Biochemist: The target is an SGNH hydrolase-type esterase domain-containing protein from Actinomycetes.

Its sequence: MTDVALFGDSMLARFTKPHIQHLEREIGPSSTVYNCAAGGWDSSDGAARAAKLGALEWSVVVLSFGANDCAPWKHVPIDQFTSNIETVISAFSRARLVAFLPPRIQEVPRSGLGTRRNRDLDVYRDVLRTAVQCCLNPGSVDLEDDGLHLTPESYTALIPTLAKLISGG

The starting minibinder: DNEYLRGKVFYAVKKLTEENKDELAKKFPKEVPKKDGKVDLEQLAKNLEKMSEKKQQEILKEATEMYEKNPGDPDDDD

Modelled complex:
């Protein structure tokens, strides 16, 4: 039925093979989910790679960026982030889009690098929410000790909601 | 005080190959210190807090140029 791409940073890349199989079962028969995300990407990485992937036939693309863009050591300007997201959206113009909003974080200092702040992350979240009408907002999730990445159990808990959004409802 | 610039400089140095880190430390011996034959990233972070923005930008430029010429193996840093 549907080919689904996950395109984004570690918020999507960390869906494991068992998570992907679970998500496929929830979406339904004849669905295939391809994890095309990569840890560490910011929106410029996504914009640079989106055209090649978007040339393929996708029914649905799930997008997630912003968690790295908001980091002090990256600090992608918000107008650049907005432009990058528009580039990504245009590359996937034939697909239905679902945004996986990066969850709010624990503000854990990273020595030398700085501290991600939810007040900064919220700005990037708002750009993504505005650009993509169909959004998953994870809400309260369990995070790994790094205060950033979701536990495997958190992904499992989000799968029914994500599958529903992918299916159109 | 520019937290973003400090973080960007630190990140730019951290992702260099060990060879390029050594070369950078030769160019900026006071600012980019070494311990046990390797660039001391912990001390670099402390130095950046007291370093002028002008010097921070000089180091950032050099580290960025080194990275572009020889990126080395990518680190997957989220």
């Amino acid at each position: 039925m549907t080919d689904v791409a996950l395109f984004g940073d570690s918020m999507l890349a960390r869906f494991t093979k068992p998570h992907i199989q679970h998500l496929e079962r929830e979406i339904g028969p004849s669905s295939t989910v391809y994890n095309c995300a990569a840890g560490g990407w910011d929106s410029s990485d996504g914009a640079a790679r989106a055209a090649k992937l978007g040339a393929l036939e996708w029914s649905v693309v799930v997008l997630s960026f912003g968690a790295n863009d908001c980091a002090p050591w990256k600090h992608v300007p918000i107008d650049q982030f907005t432009s990058n997201i528009e580039t990504v959206i245009s590359a996937f113009s034939r697909a239905r889009l679902v945004a996986f909003l990066p969850p709010r974080i624990q503000e854990v200092p990273r020595s030398g690098l700085g501290t991600r702040r939810n007040r900064d992350l919220d700005v990037y979240r708002d750009v993504l929410r505005t650009a993509v009408q169909c959004c998953l907002n994870p809400g309260s999730v369990d995070l790994e000790d790094d205060g950033l990445h979701l536990t495997p159990e958190s992904y499992t808990a989000l799968i029914p909601t994500l599958a529903k959004l992918i299916s159109g409802g | 005080d520019n937290e973003y610039l400090r973080g960007k400089v630190f990140y730019a140095v951290k992702k260099l190959t060990e060879e390029n880190k050594d070369e950078l430390a030769k160019k900026f011996p006071k600012e980019v210190p070494k311990k046990d034959g390797k660039v001391d990233l912990e001390q670099l972070a402390k130095n950046l807090e007291k370093m002028s923005e002008k010097k921070q930008q000089e180091i950032l430029k050099e580290a960025t140029e080194m990275y572009e010429k020889n990126p080395g193996d990518p680190d997957d840093d989220d």

Every structure and outcome here is computed, with no lab measurement behind it.

What would you anticipate for binding with D78L in the binder?

Structural biologist: A predicted improvement, so this design becomes the baseline. At the tip of the binder's tail, Asp78 hydrogen-bonds to target Ser10 and the Gly40 backbone, and rests against His149. Leu78 trades these for a backbone hydrogen bond to target Arg116. That bond needs no particular side chain, so the contacts don't fully explain the gain.

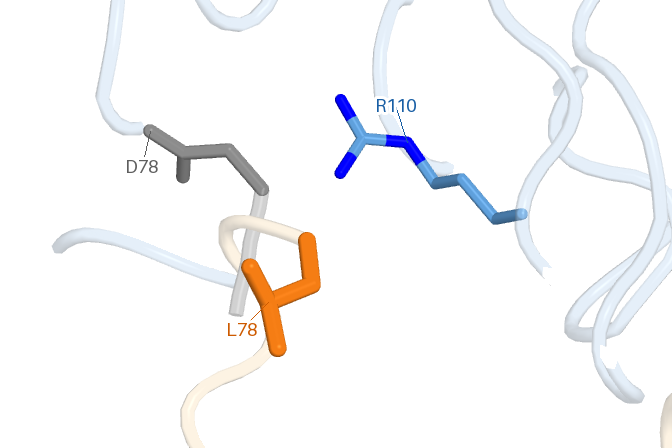
D78L near target Arg110, with the old binder laid onto the new pose, the old side chain gray, the new orange and target residues blue. Only one of the repeated predictions is pictured each time, with dashes for its possible hydrogen bonds; the text follows the consensus of the predictions, so the two can differ.

Biochemist: After L78F, how well does it bind?

Structural biologist: Less well, the prediction says, so Leu78 stays. Phe78 lies against target Trp73, Arg110 and Leu113, but the backbone bond to Arg116 disappears. Accommodating the ring may shift the tail.

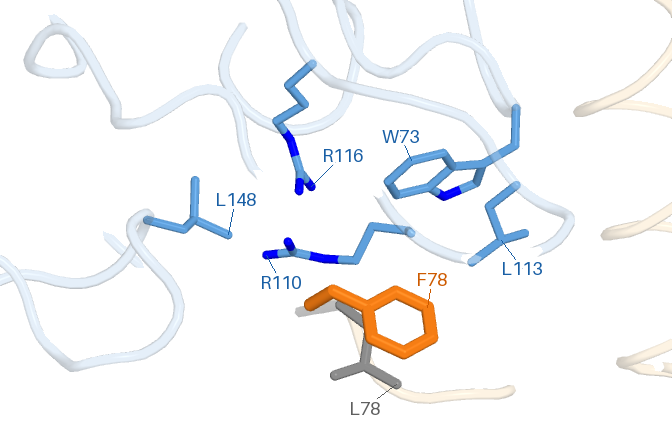
L78F with target Trp73, Arg110, Leu113, Arg116 and Leu148.

Biochemist: What does K8R do to complex formation?

Structural biologist: Complex formation is predicted to be disfavoured. Lys8, in the binder's first helix, leans on target Trp73 and His75. Arg8 instead hydrogen-bonds to the backbone of target Lys74 and His75. Both are positive, so lysine's fit against the rings may be worth more than those bonds.

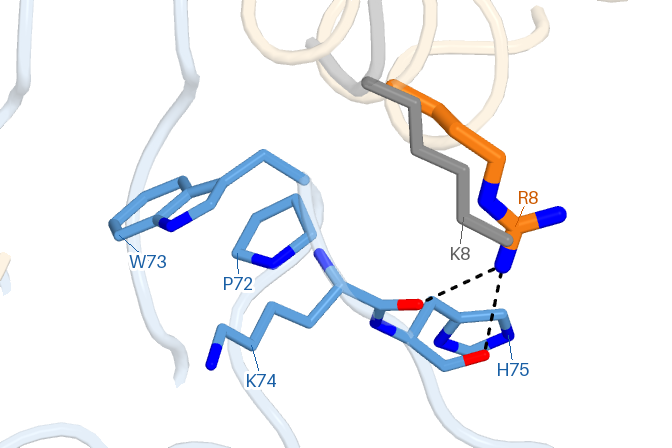
K8R with target Pro72, Trp73, Lys74 and His75.

Biochemist: If we swap in G7F, does the binder hold on any differently?

Structural biologist: Yes, its predicted hold is far weaker. Gly7, in the same helix, only grazes target Trp73, Gly112 and Leu113. With phenylalanine, no reliable bound arrangement emerges, perhaps because the helix sits too close to admit a ring.

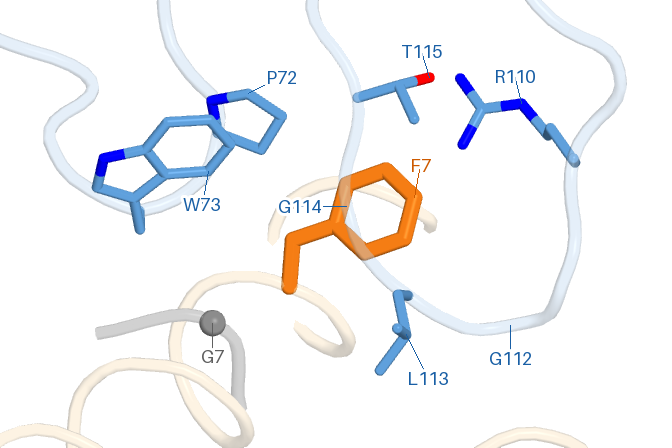
G7F with nearby target residues, including Trp73, Gly112 and Leu113.

Biochemist: How's binding affected by Y4L?

Structural biologist: Very negatively, as modelled. The binder's helical Tyr4 sits against target Pro72 and His75, and so does Leu4, leaving the drop unexplained by contacts alone. A flat aromatic face plausibly suits those two rings better than a branched chain.

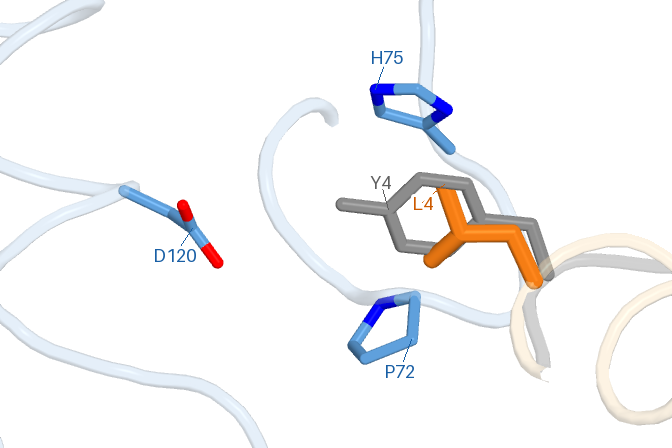
Y4L with target Pro72, His75 and Asp120.

Biochemist: What would you expect from Y11K?

Structural biologist: A steep decline in predicted binding. Tyr11, further along the binder helix, nestles against target Trp73, Lys74 and Leu113, whereas the lysine design can't be placed with confidence. The replacement removes a broad packing surface and may bring like charges together near target Lys74.

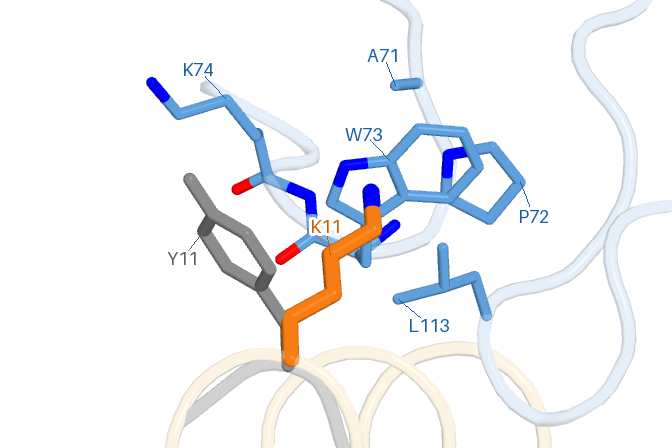
Y11K laid onto the earlier pose, with target residues including Trp73, Lys74 and Leu113.

Biochemist: How well does it bind after E3F?

Structural biologist: Far less well, by prediction. Glu3, early in the binder helix, just brushes target Pro72 and Thr115, and the replacement leaves no convincing complex. Such light contact doesn't explain the loss, though the ring may crowd the target.

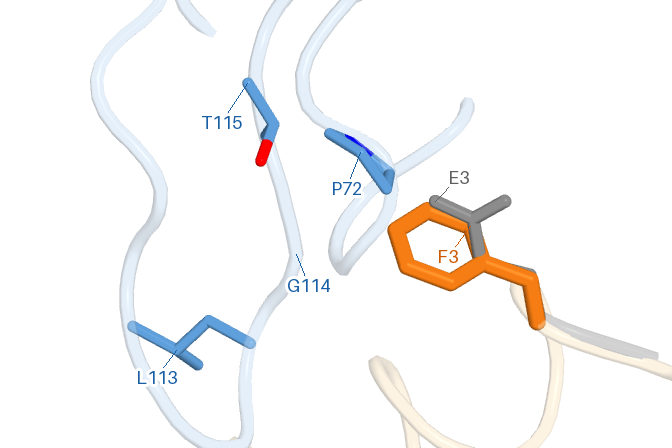
E3F laid onto the earlier pose, with target Pro72, Leu113, Gly114 and Thr115.

Biochemist: What's the forecast for complex formation with F10L?

Structural biologist: It's predicted to be strongly disfavoured. In the binder helix, Phe10 and Leu10 both touch target Gly112 and Leu113, but with leucine, binder Tyr11 loses its contact with Leu113. The larger ring may help seat this target loop against both binder residues.

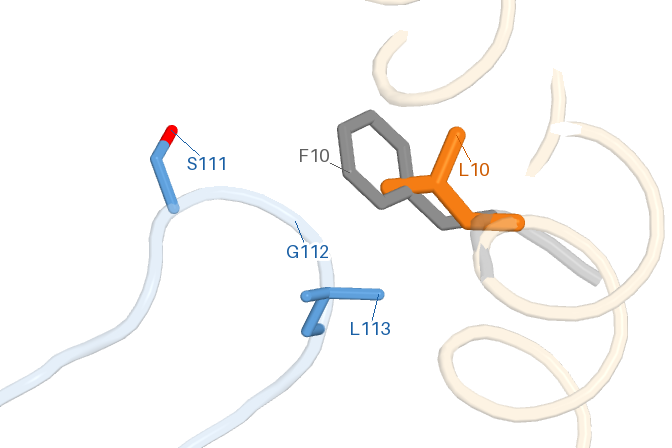
F10L with target Ser111, Gly112 and Leu113.

Biochemist: Does D77N change the binder's hold?

Structural biologist: Yes, it's predicted to hold on better, and D77N joins D78L in the baseline. In the tail, Asp77 hydrogen-bonds to target Ser10 and touches Gly39, while Asn77 hydrogen-bonds to target Arg14. Binder Asp76 now meets target Gly39 and makes a backbone-to-backbone hydrogen bond with Gly40, and binder Leu78 reaches target Leu113. Removing the charge seems to let the whole tail settle differently.

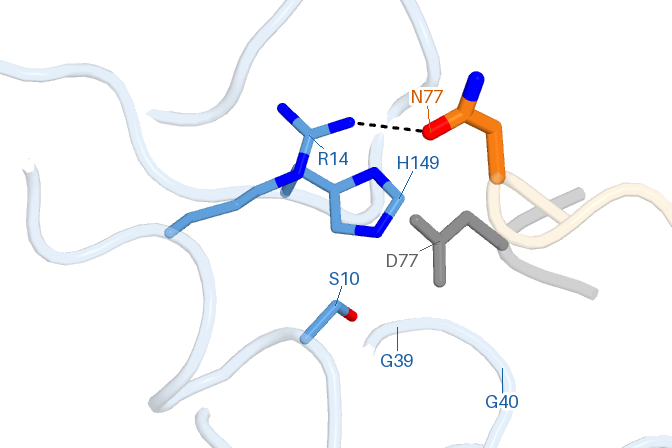
D77N with target Ser10, Arg14, Gly39, Gly40 and His149.

Biochemist: How does L78W affect binding?

Structural biologist: The computed effect is strongly negative. Binder Leu78 now lies against target Trp73 and Leu113, with its backbone bonded to Arg116. Trp78 keeps only Trp73 and adds His149, while binder Asp76 loses target Gly39 and Gly40. As with phenylalanine, aromatic bulk appears to displace the tail.

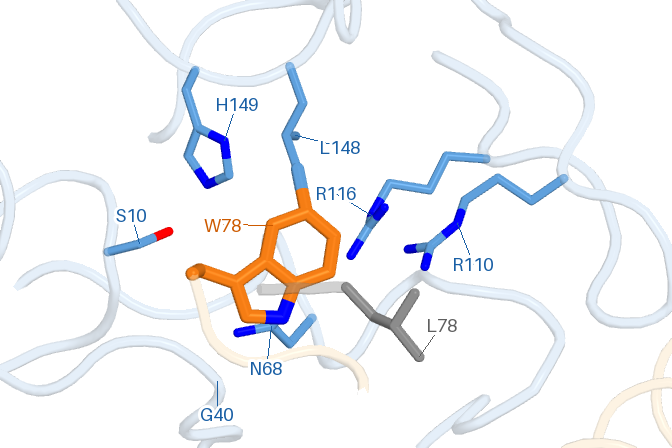
L78W, with the old binder laid onto the new pose and target residues including Gly40, Arg116 and His149.

Biochemist: What outcome would you anticipate for D76F?

Structural biologist: A large decline in predicted binding. Binder Asp76 engages target Gly39 and Gly40, but Phe76 finds no lasting partner, and binder Leu78 loses target Trp73 and Arg116. Binder Tyr4 gains a hydrogen bond to target Asp120, and binder Tyr11 a contact with target Lys74, apparently too little to offset a loosened tail.

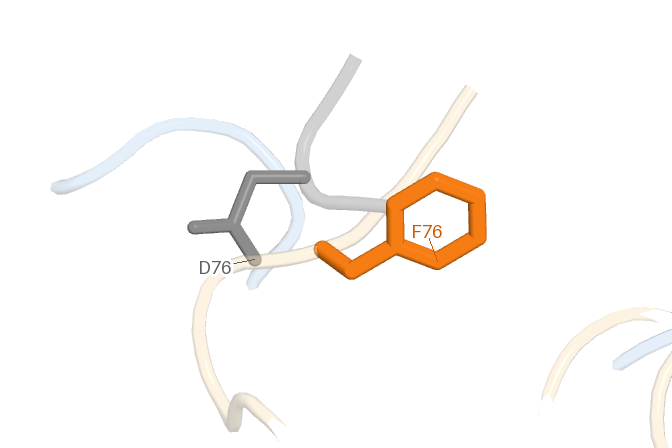
D76F, with the old binder laid onto the new pose and no target residue close enough to draw.

Biochemist: And how well does the R6Q design bind?

Structural biologist: It's expected to bind much less well. Arg6 in the binder helix hardly reaches target Gly112, and Gln6 is no different. Binder Asp76 does lose its backbone bond to target Gly40, so the effect may be indirect; the local contacts don't explain it.

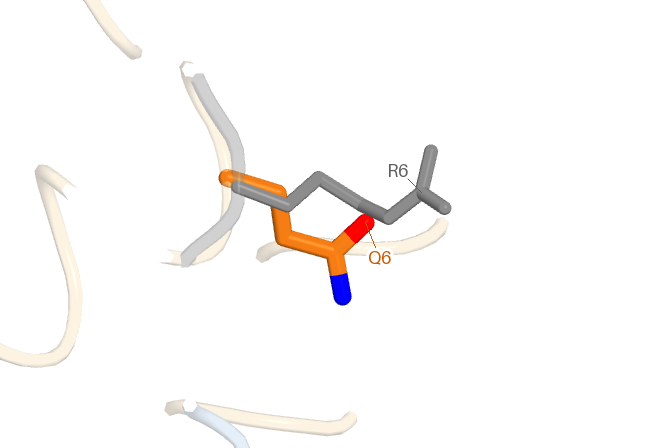
R6Q, with no target residue close enough to draw.

Biochemist: What do you predict for complex formation with K8E?

Structural biologist: It's heavily disfavoured in the prediction. Binder Lys8 rests on target Trp73 and His75, while glutamate leaves the binder's placement uncertain. A shorter, negative side chain probably suits those rings poorly, though arginine's result suggests that charge isn't everything.

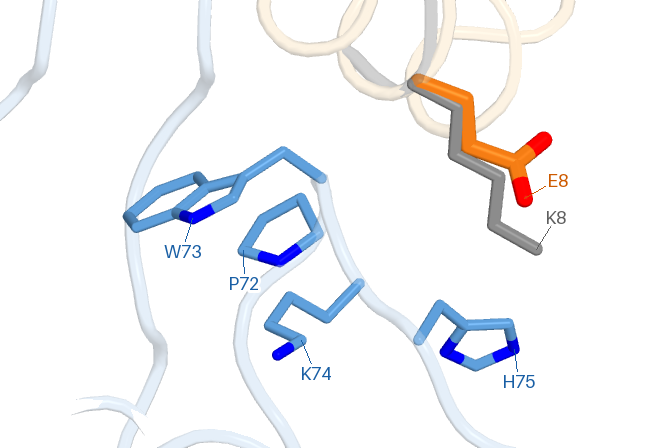
K8E laid onto the earlier pose, with target Pro72, Trp73, Lys74 and His75.

Biochemist: With G7Y swapped in, is the hold any different?

Structural biologist: Yes, it loses much of its predicted hold. Binder Gly7 skims target Trp73, Gly112 and Leu113, and tyrosine, like phenylalanine, yields no trustworthy pose. That again suggests too little room.

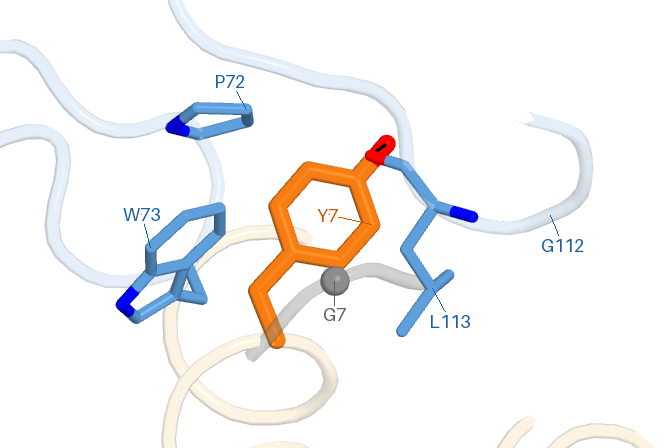
G7Y with target Pro72, Trp73, Gly112 and Leu113.

Biochemist: How's binding affected by Y4M?

Structural biologist: Negatively, by a large predicted margin. Binder Met4 keeps tyrosine's contacts with target Pro72 and His75, and binder Glu3 gains one with target Gly114, so lost partners aren't the explanation. Methionine, like leucine, may be a poor substitute for a rigid ring.

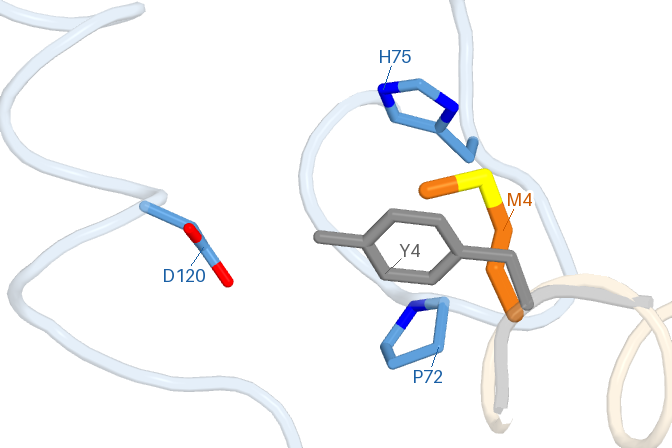
Y4M with target Pro72, His75 and Asp120.

Biochemist: Which design comes out best overall?

Structural biologist: D78L/D77N, which has a confidently modelled interface and is predicted to bind far better than the start.

Its sequence: DNEYLRGKVFYAVKKLTEENKDELAKKFPKEVPKKDGKVDLEQLAKNLEKMSEKKQQEILKEATEMYEKNPGDPDDNL

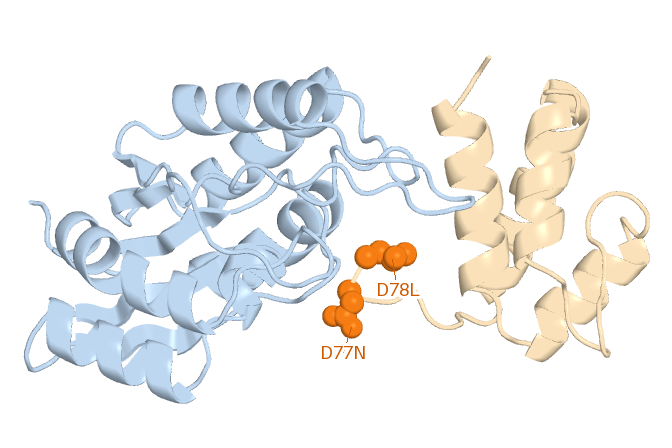
The whole final complex, with the target pale blue, the binder pale orange and the D78L/D77N side chains as orange spheres.

Biochemist: So what does this target want from a binder?

Structural biologist: The predictions favour a helix lying across two target loops. That means aromatic rings at binder positions 4, 10 and 11: Tyr4 against target Pro72 and His75, Phe10 against Gly112 and Leu113, and Tyr11 against Trp73 and Leu113. They also favour binder Lys8 against target Trp73 and His75, and keeping the binder's tiny Gly7, along with Glu3 and Arg6 despite their scant contact.

In the binder's tail, they favour Asp76 beside target Gly39 and Gly40, neutral Asn77 hydrogen-bonded to target Arg14, and a medium-sized hydrophobic Leu78 against target Trp73 and Leu113, its backbone bonded to Arg116.

They argue against removing the helix's contacting rings, putting arginine or glutamate at position 8, or adding aromatic bulk at binder positions 3, 7, 76 and 78.